# Mutating a nanobody against Ena/VASP-like protein

The target is Ena/VASP-like protein, a regulator of actin assembly. Its site combines the end of a helix, the tail that follows, and neighboring strands and loops.

Target sequence: MLTHTLFLLLSVSSEQSICQARASVMVYDDASKKWVPIKPGQQGFSRINIYHNTANNTFRVVGVKLQDQQVVINYSIVKGLKYNQATPTFHQWRDARQVYGLNFASKEEATTFSNAMLFALNVLKKWGDGSF

Starting nanobody (VHH): EVQLVESGGGLVQTGDSLRLSCAASGSLSNLTMMAWFRQAPGKQRELVARVFRGGRTNYADFAKVRFTISRDTAKQTVYLQMSSLRPEDTAVYYCAVLLTLREYWGQGTQVTVSS

Backbone model:
């Protein structure tokens, strides 16, 4: 578990993991027209969590490389994010800067993660996030 | 595991006040927030007011002046004090709680505001 990194990312211990899954974290490189690792030279699987901050009702995706425990993604889930299950083991979403991809280790882990992501998006839609 | 029972709805006249109550049974140890929603005929369910575990409150624009959400932690009860009621406040009012991985809803209480 990423106690040191998670502690540094948490200013208040109000976050709880709502899922864990193994995936390779990718971004789409427009120049080469290929999916590449989000961190250069960082091929391989990460443990991806979705954390729910119960103090302000926000969610984020945090991925930590299994090999070296480096944080490779720390992404705030925004209301209205469009999550695309492109294949049973490859899911993606985009923002103004990049297209993000998760290549899951198994279909079961992909389903676990997508169920949690859809839960998070539904909660943000119905209950609102902490923005006031 | 969590059950919610709303009470306090009814028929009132324009300008009246009404206090809704919602009692929760079961464990709220992983509570994020409690809230009131409403659904008028032919409309989508909408958030009225919410109170976070720490006590911070937030209101929809239409409710900011006339409605107050409050909470009795010892009784696991959330209230909605509604003042200066208008016919457009007519709706079924729902209590809801959000825990880490689950949301729970009451069956609703009807509020009808006549002219």
């Amino acid at each position: 578990m990423l106690t040191h990194t998670l502690f540094l990312l948490l200013s208040v211990s109000s976050e709880q993991s709502i899922c864990q899954a193994r995936a390779s974290v990718m971004v789409y490189d427009d120049a080469s027209k290929k999916w590449v690792p989000i961190k250069p030279g960082q091929q391989g699987f990460s443990r991806i969590n979705i954390y729910h901050n119960t103090a302000n009702n926000t969610f984020r995706v945090v991925g930590v490389k299994l090999q070296d425990q480096q944080v490779v993604i720390n992404y705030s889930i925004v209301k209205g994010l469009k999550y695309n299950q492109a294949t049973p083991t490859f899911h993606q979403w985009r923002d103004a800067r990049q297209v993000y991809g998760l290549n899951f280790a198994s279909k079961e882990e992909a389903t676990t993660f997508s169920n949690a992501m859809l839960f998070a998006l539904n909660v943000l839609k119905k209950w609102g996030d902490g923005s006031f | 595991e969590v059950q919610l029972v709303e009470s306090g709805g009814g028929l009132v006249q324009t300008g009246d006040s009404l206090r809704l109550s919602c009692a929760a049974s079961g464990s709220l140890s992983n509570l994020t927030m409690m809230a009131w929603f409403r659904q008028a005929p032919g409309k989508q369910r909408e958030l009225v007011a919410r109170v976070f575990r720490g006590g911070r409150t937030n209101y929809a624009d239409f409710a900011k002046v006339r409605f107050t959400i409050s909470r009795d932690t010892a009784k696991q009860t959330v209230y909605l004090q509604m003042s200066s009621l208008r016919p457009e406040d007519t709706a079924v009012y729902y209590c809801a709680v959000l825990l880490t991985l689950r949301e729970y809803w009451g069956q609703g209480t009807q509020v009808t505001v006549s002219s």

All structures and binding effects here are computed rather than measured. Numbering is sequential along each chain, with no antibody scheme, and residues belong to the nanobody unless marked as the target's.

At the start, Met33, Ala35, Phe37, Ala96 and Leu98 surround target Trp127. CDR2 meets the target's tail and its Thr54 loop, while CDR3 reaches target Gln16, Ile18 and Lys126. This design is the first running best.

## 1. Ala96→Leu, Val97→Ile, Leu98→Asp

Here is the call for this CDR3 trio: predicted binding is sharply down. Ala96 and Leu98 normally sit against target Trp127, which Val97 only grazes, and the variant has no reliable pose. Crowding that ring or burying a carboxylate beside it could each be responsible.

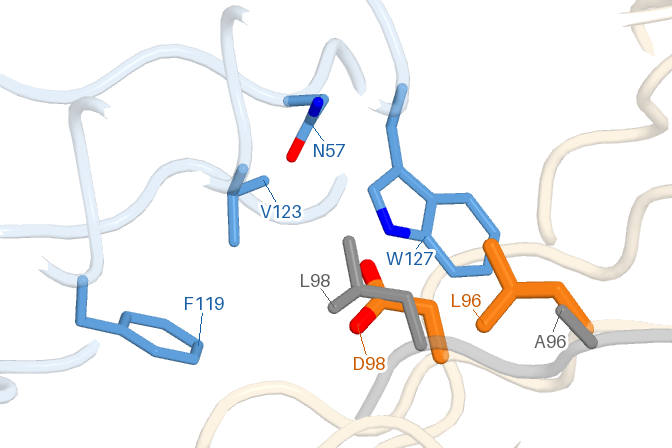
Leu98→Asp and Ala96→Leu on the earlier pose near target Val123 and Trp127, with old side chains gray, new ones orange and target residues blue. Each close-up shows one of several predicted models, with close polar atoms joined by dashes; the text counts only contacts that most of the models share.

## 2. Asn58→Ile, Leu98→Phe

One would expect this variant to bind far more weakly than the running best. Asn58 in CDR2 had touched target Phe132, and Leu98 target Val123 and Trp127, but no convincing complex remains. Phenylalanine is hydrophobic like leucine yet may be too bulky here, though Ile58 could share the blame.

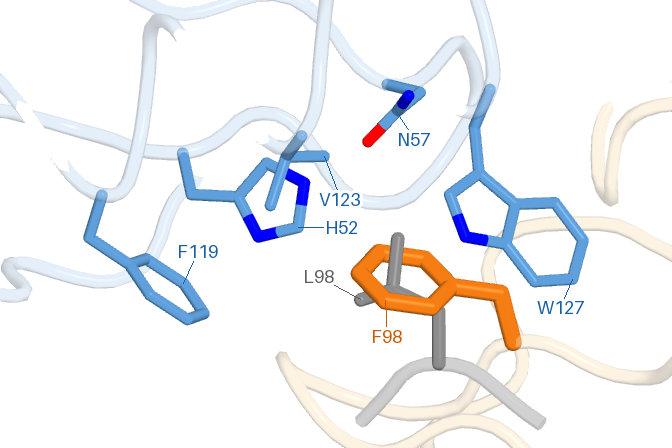
Leu98→Phe near target Phe119, Val123 and Trp127.

## 3. Arg50→Tyr, Phe52→Trp, Arg56→Met

When it comes to these CDR2 mutations, modelled binding gets much worse, with no dependable pose. Arg50 had hydrogen-bonded to the backbone of target Trp127, Gly128 and Asp129, a network tyrosine probably cannot reproduce. Phe52 had rested on target Ala55 and Asn56, where tryptophan may fit poorly, while Arg56 made only light contact.

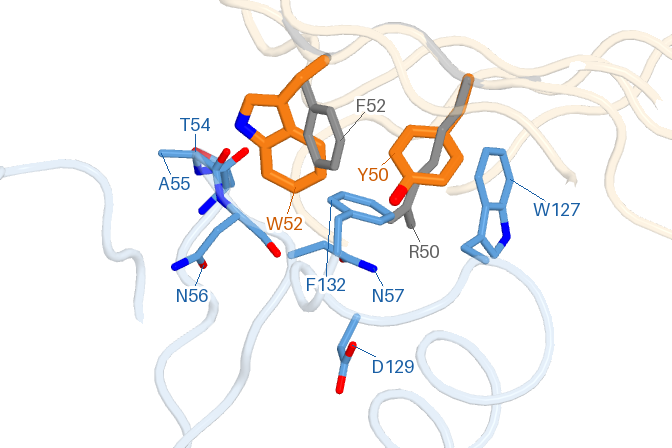
Phe52→Trp and Arg50→Tyr on the earlier pose, near target Ala55, Asn56, Trp127 and Asp129.

## 4. Asn30→Tyr, Asn58→Gln

Next to the running best, this variant is predicted to bind worse. Position 30 in CDR1 still just brushes target Gln16, and Gln58 keeps the contact with target Phe132. Framework Leu47 gains target Phe132 while Thr32 loses target Asn57, a trade that doesn't clearly explain the drop.

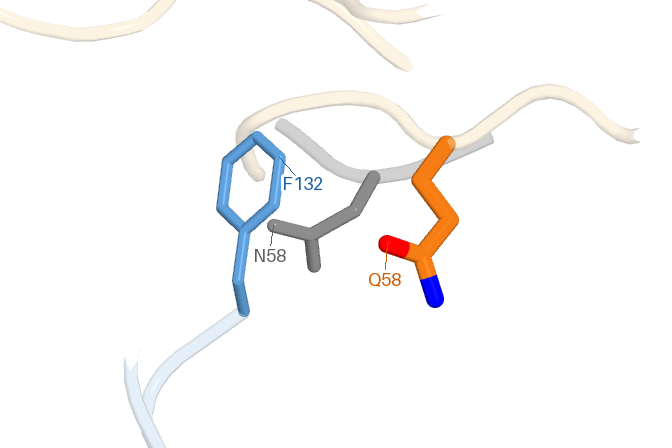
Asn58→Gln beside target Phe132.

## 5. Thr32→Val

I'd call Thr32→Val a winner for predicted binding, and it becomes the running best. In CDR1, threonine lay against target His52, Thr54 and Asn57. Valine keeps the last two, and framework Phe37 picks up target Lys126. Swapping a hydroxyl for a methyl preserves the branched shape and plausibly makes the side chain cheaper to bury.

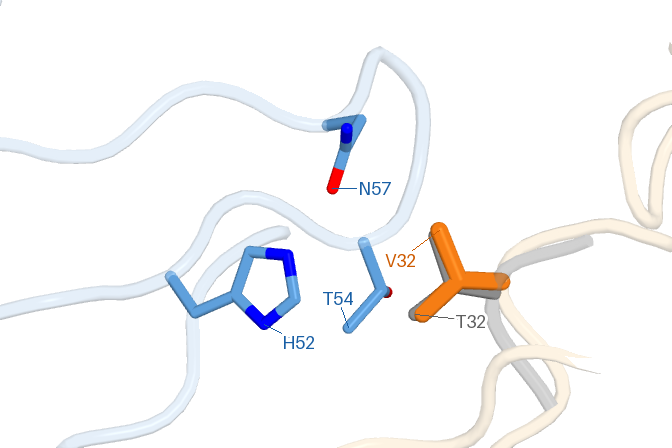
Thr32→Val among target His52, Thr54 and Asn57.

## 6. Arg53→Lys, Leu101→Gly

The call for this pair: computed binding is up, and both carry forward. Position 53 in CDR2 loses its hydrogen bond to target Thr54, and position 101 in CDR3 its packing against target Ile18. However, Asn30 now hydrogen-bonds to target Gln16, and Leu98 reaches target His52. Glycine may let CDR3 settle better, but neither mutation is tested alone.

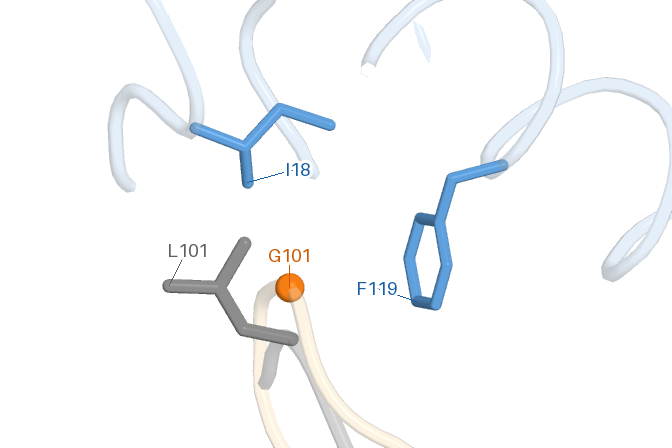
Leu101→Gly near target Ile18 and Phe119.

## 7. Asn30→Ser, Thr100→Ile, Arg102→Lys

One would expect this variant to bind more tightly, so all three mutations join the running best. Positions 30 and 100 give up their hydrogen bonds to target Gln16, though Ile100 still leans on it. Lys102, like arginine, only skims target Phe119. Leu47 gains target Trp127, while positions 98 and 100 lose target His52. Perhaps those hydrogen bonds offered little over bonds to water.

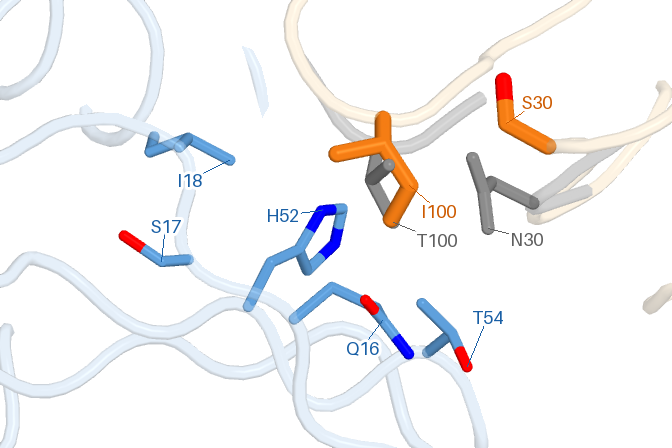
Thr100→Ile and Asn30→Ser near target Gln16, Ile18 and His52.

## 8. Phe52→Val, Leu99→Asn

With these two mutations, predicted binding gets worse. Phe52 covered target Ala55, Asn56 and Asn57, whereas valine makes no lasting contact, and Arg56 loses a hydrogen bond to the backbone of target Ala55. Position 99 stays marginal. The missing ring is my main suspect, and new packing elsewhere on target His52 and Asn57 apparently doesn't compensate.

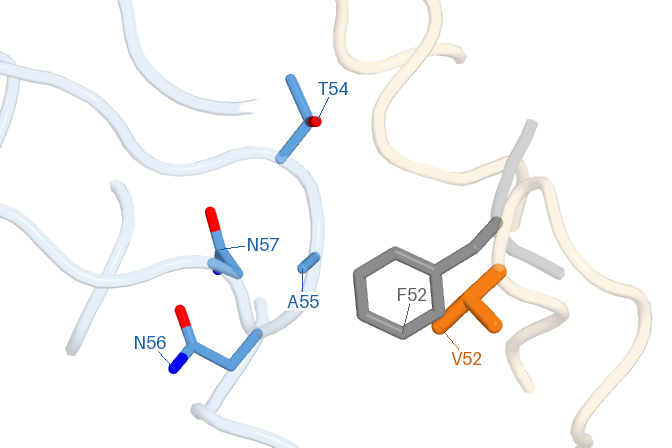
Phe52→Val beside target Ala55, Asn56 and Asn57.

## 9. Arg56→His, Val97→Tyr, Leu99→Phe

Against the running best, this variant is modelled to bind far worse, and its placement is uncertain. Histidine may not reach the backbone of target Ala55 as Arg56 did. Val97 and Leu99 hardly met the target, so aromatic rings there might instead distort CDR3.

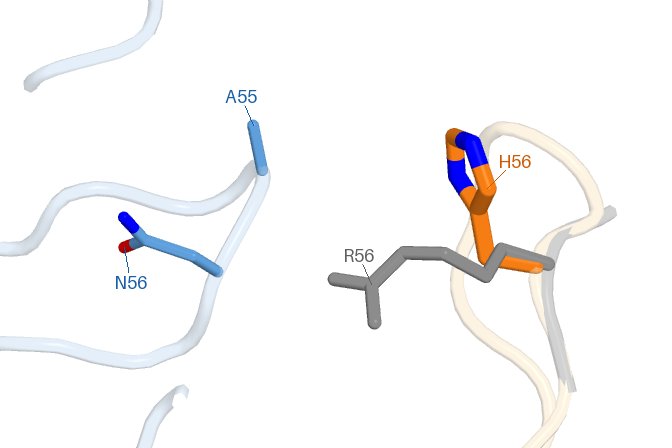
Arg56→His on the earlier pose, by target Ala55 and Asn56.

## 10. Met33→Ser, Phe52→Leu, Lys102→Val

I'd call this set a heavy loser for predicted binding, with no credible pose. Met33 in CDR1 spanned target Asn57 and Trp127, and Phe52 covered the adjoining target loop, so shrinking both probably hollows out the interface. Lys102 had little contact to lose.

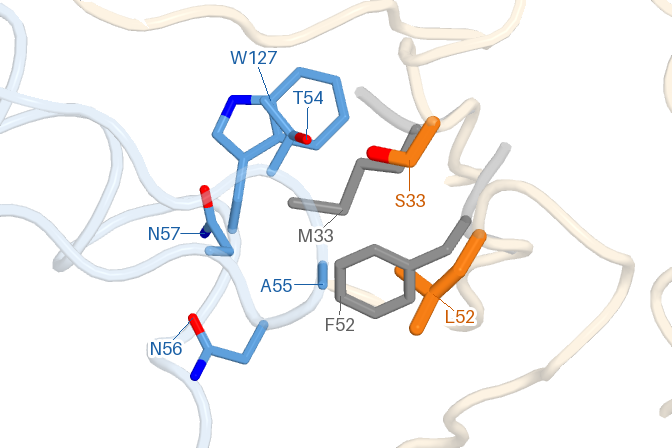
Phe52→Leu and Met33→Ser on the earlier pose, near target Asn56, Asn57 and Trp127.

## 11. Gly101→Lys, Glu103→Tyr

Here is the call for this CDR3 pair: modelled binding is way down. Glu103 had a salt bridge to target Lys126 and a hydrogen bond to target Trp127, while Gly101 was peripheral. The nanobody now docks differently, with Tyr103 on target Leu118 and Phe119, and Lys101 on target Thr111. Losing the charge pair may release the original orientation.

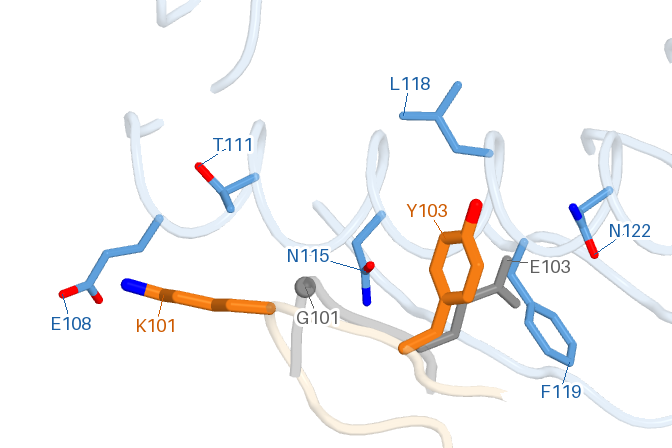
Glu103→Tyr and Gly101→Lys near target Thr111, Leu118 and Phe119, with the old binder laid onto the variant's pose.

## 12. Asn58→Ala, Val97→Ile

One would expect weaker binding from this variant than from the running best. Alanine falls short of target Phe132, which Asn58 touched, and Leu47 loses both that residue and target Trp127. Ile97 remains at the fringe. Reduced packing on the target's tail seems the likelier cause, though it isn't isolated.

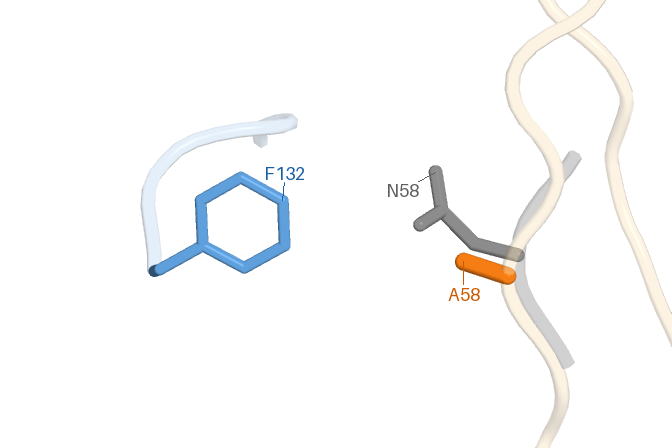
Asn58→Ala beside target Phe132.

## 13. Phe52→Tyr, Tyr59→Lys, Glu103→Ser

When it comes to this trio, computed binding gets much worse and no trustworthy pose emerges. Serine cannot replace the salt bridge from Glu103 to target Lys126. Still, the added hydroxyl at 52, by the target loop, or the new charge at 59, which had grazed target Phe132, may also matter.

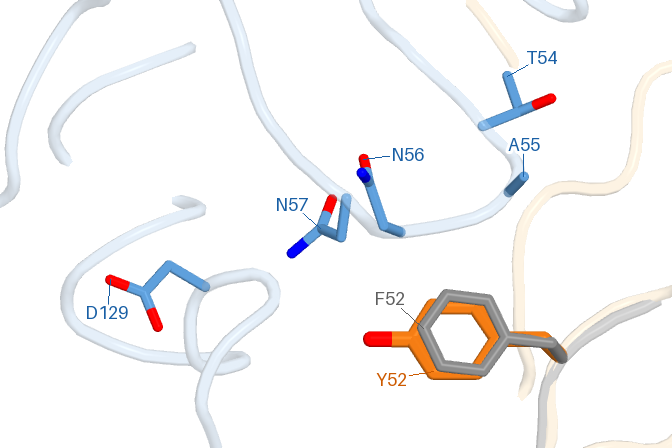
Phe52→Tyr on the earlier pose, near target Ala55, Asn56, Asn57 and Asp129.

## 14. Arg50→Ser, Leu98→His

Next to the running best, this variant is predicted to bind far worse, without a well-defined complex. Serine is too short for Arg50's bonds to the target backbone, and histidine brings polarity where Leu98 met target Val123 and Trp127. Either could be enough.

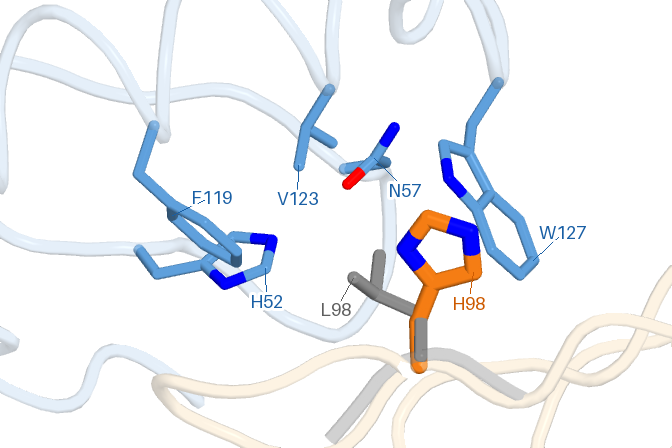
Leu98→His on the earlier pose, near target Phe119, Val123 and Trp127.

## 15. Ala35→Asn

I'd call Ala35→Asn a big loser for modelled binding. This CDR1 alanine tucked its methyl against target Trp127, but asparagine hydrogen-bonds to target Gln16 in a different docking arrangement. As a lone mutation, it is good evidence that the pocket around the tryptophan cannot accommodate a larger, polar group here.

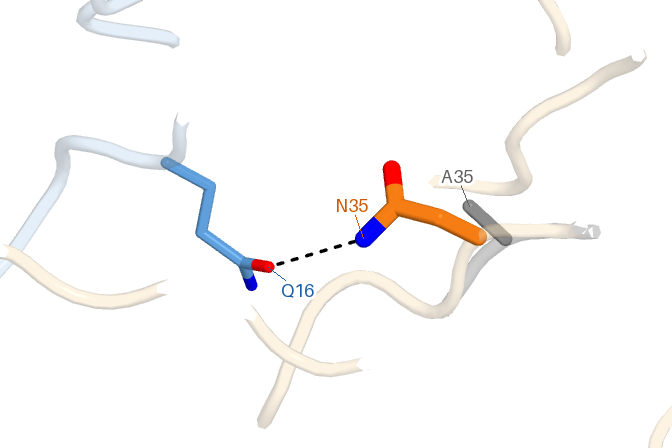
Ala35→Asn by target Gln16, with the old binder laid onto the variant's pose.

## 16. Val32→His, Tyr59→Val, Ala96→Val

The call for these three: predicted binding is steeply down, with no settled pose. Val32 was fitting against target His52 and Thr54, and Ala96 against target Trp127, so added bulk could clash at either spot. Tyr59 only brushed target Phe132.

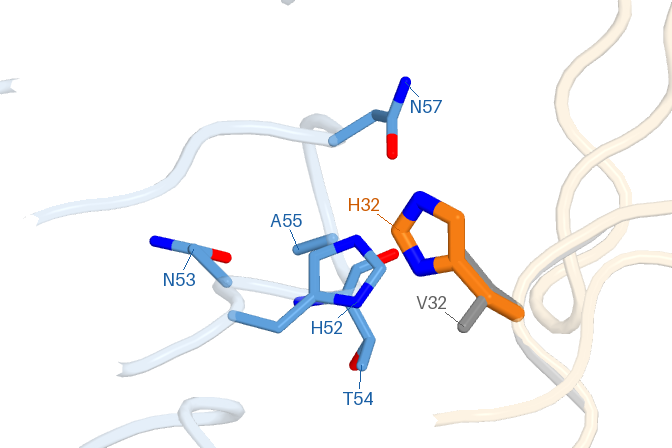
Val32→His on the earlier pose, near target His52, Thr54 and Asn57.

## 17. Asn58→Asp

One would expect the Asn58→Asp variant to bind about as tightly as the running best, which stays unchanged. Aspartate has nearly asparagine's shape and keeps the contact with target Phe132, suggesting that fit matters more than charge here. Arg56 loses its bond to the backbone of target Ala55 at no evident cost.

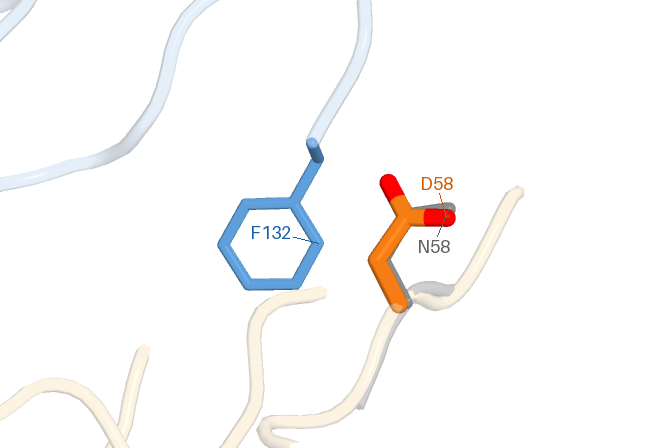
Asn58→Asp beside target Phe132.

## 18. Leu99→Val

When it comes to Leu99→Val, predicted binding stays about where it was, and leucine is retained. This CDR3 side chain only skimmed target Phe119, and valine makes no persistent contact, so there was probably little to lose.

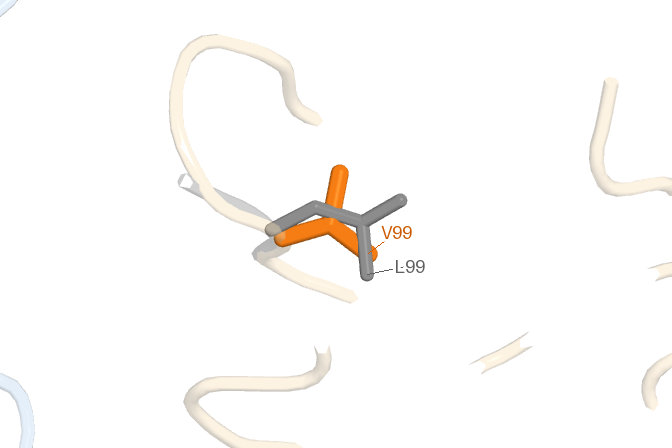
Leu99→Val, with no target residue close enough to draw.

## What the predictions favor

The overall best is variant 7, which carries Asn30→Ser, Thr32→Val, Arg53→Lys, Thr100→Ile, Leu101→Gly and Arg102→Lys. It has a confidently modelled interface and is predicted to bind far better than the start.

Final sequence: EVQLVESGGGLVQTGDSLRLSCAASGSLSSLVMMAWFRQAPGKQRELVARVFKGGRTNYADFAKVRFTISRDTAKQTVYLQMSSLRPEDTAVYYCAVLLIGKEYWGQGTQVTVSS

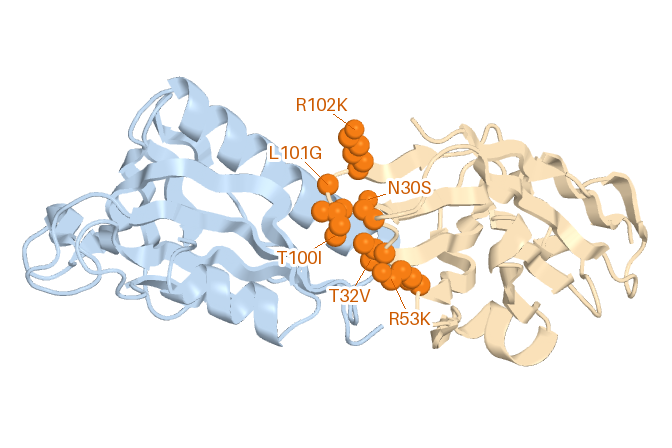
The final complex, with the target pale blue, the binder pale orange and side chains that differ from the start as orange spheres.

The predictions favor a snug hydrophobic pocket for target Trp127, with small alanines at 35 and 96 and a lining of Met33, Phe37, Leu47 and Leu98. Around it, they favor Arg50 bonding to the target backbone, Glu103 pairing with target Lys126, Phe52 covering the target loop, and an asparagine-sized residue at 58 against target Phe132. Most of these preferences are inferred from combined mutations.

The predicted gains lie at the rim: valine at 32 on its own, and Ile100 and Gly101 as parts of larger sets. The changes to avoid are those that add bulk or polarity to the tryptophan pocket, shrink Phe52, or remove the charged side chains at 50 and 103.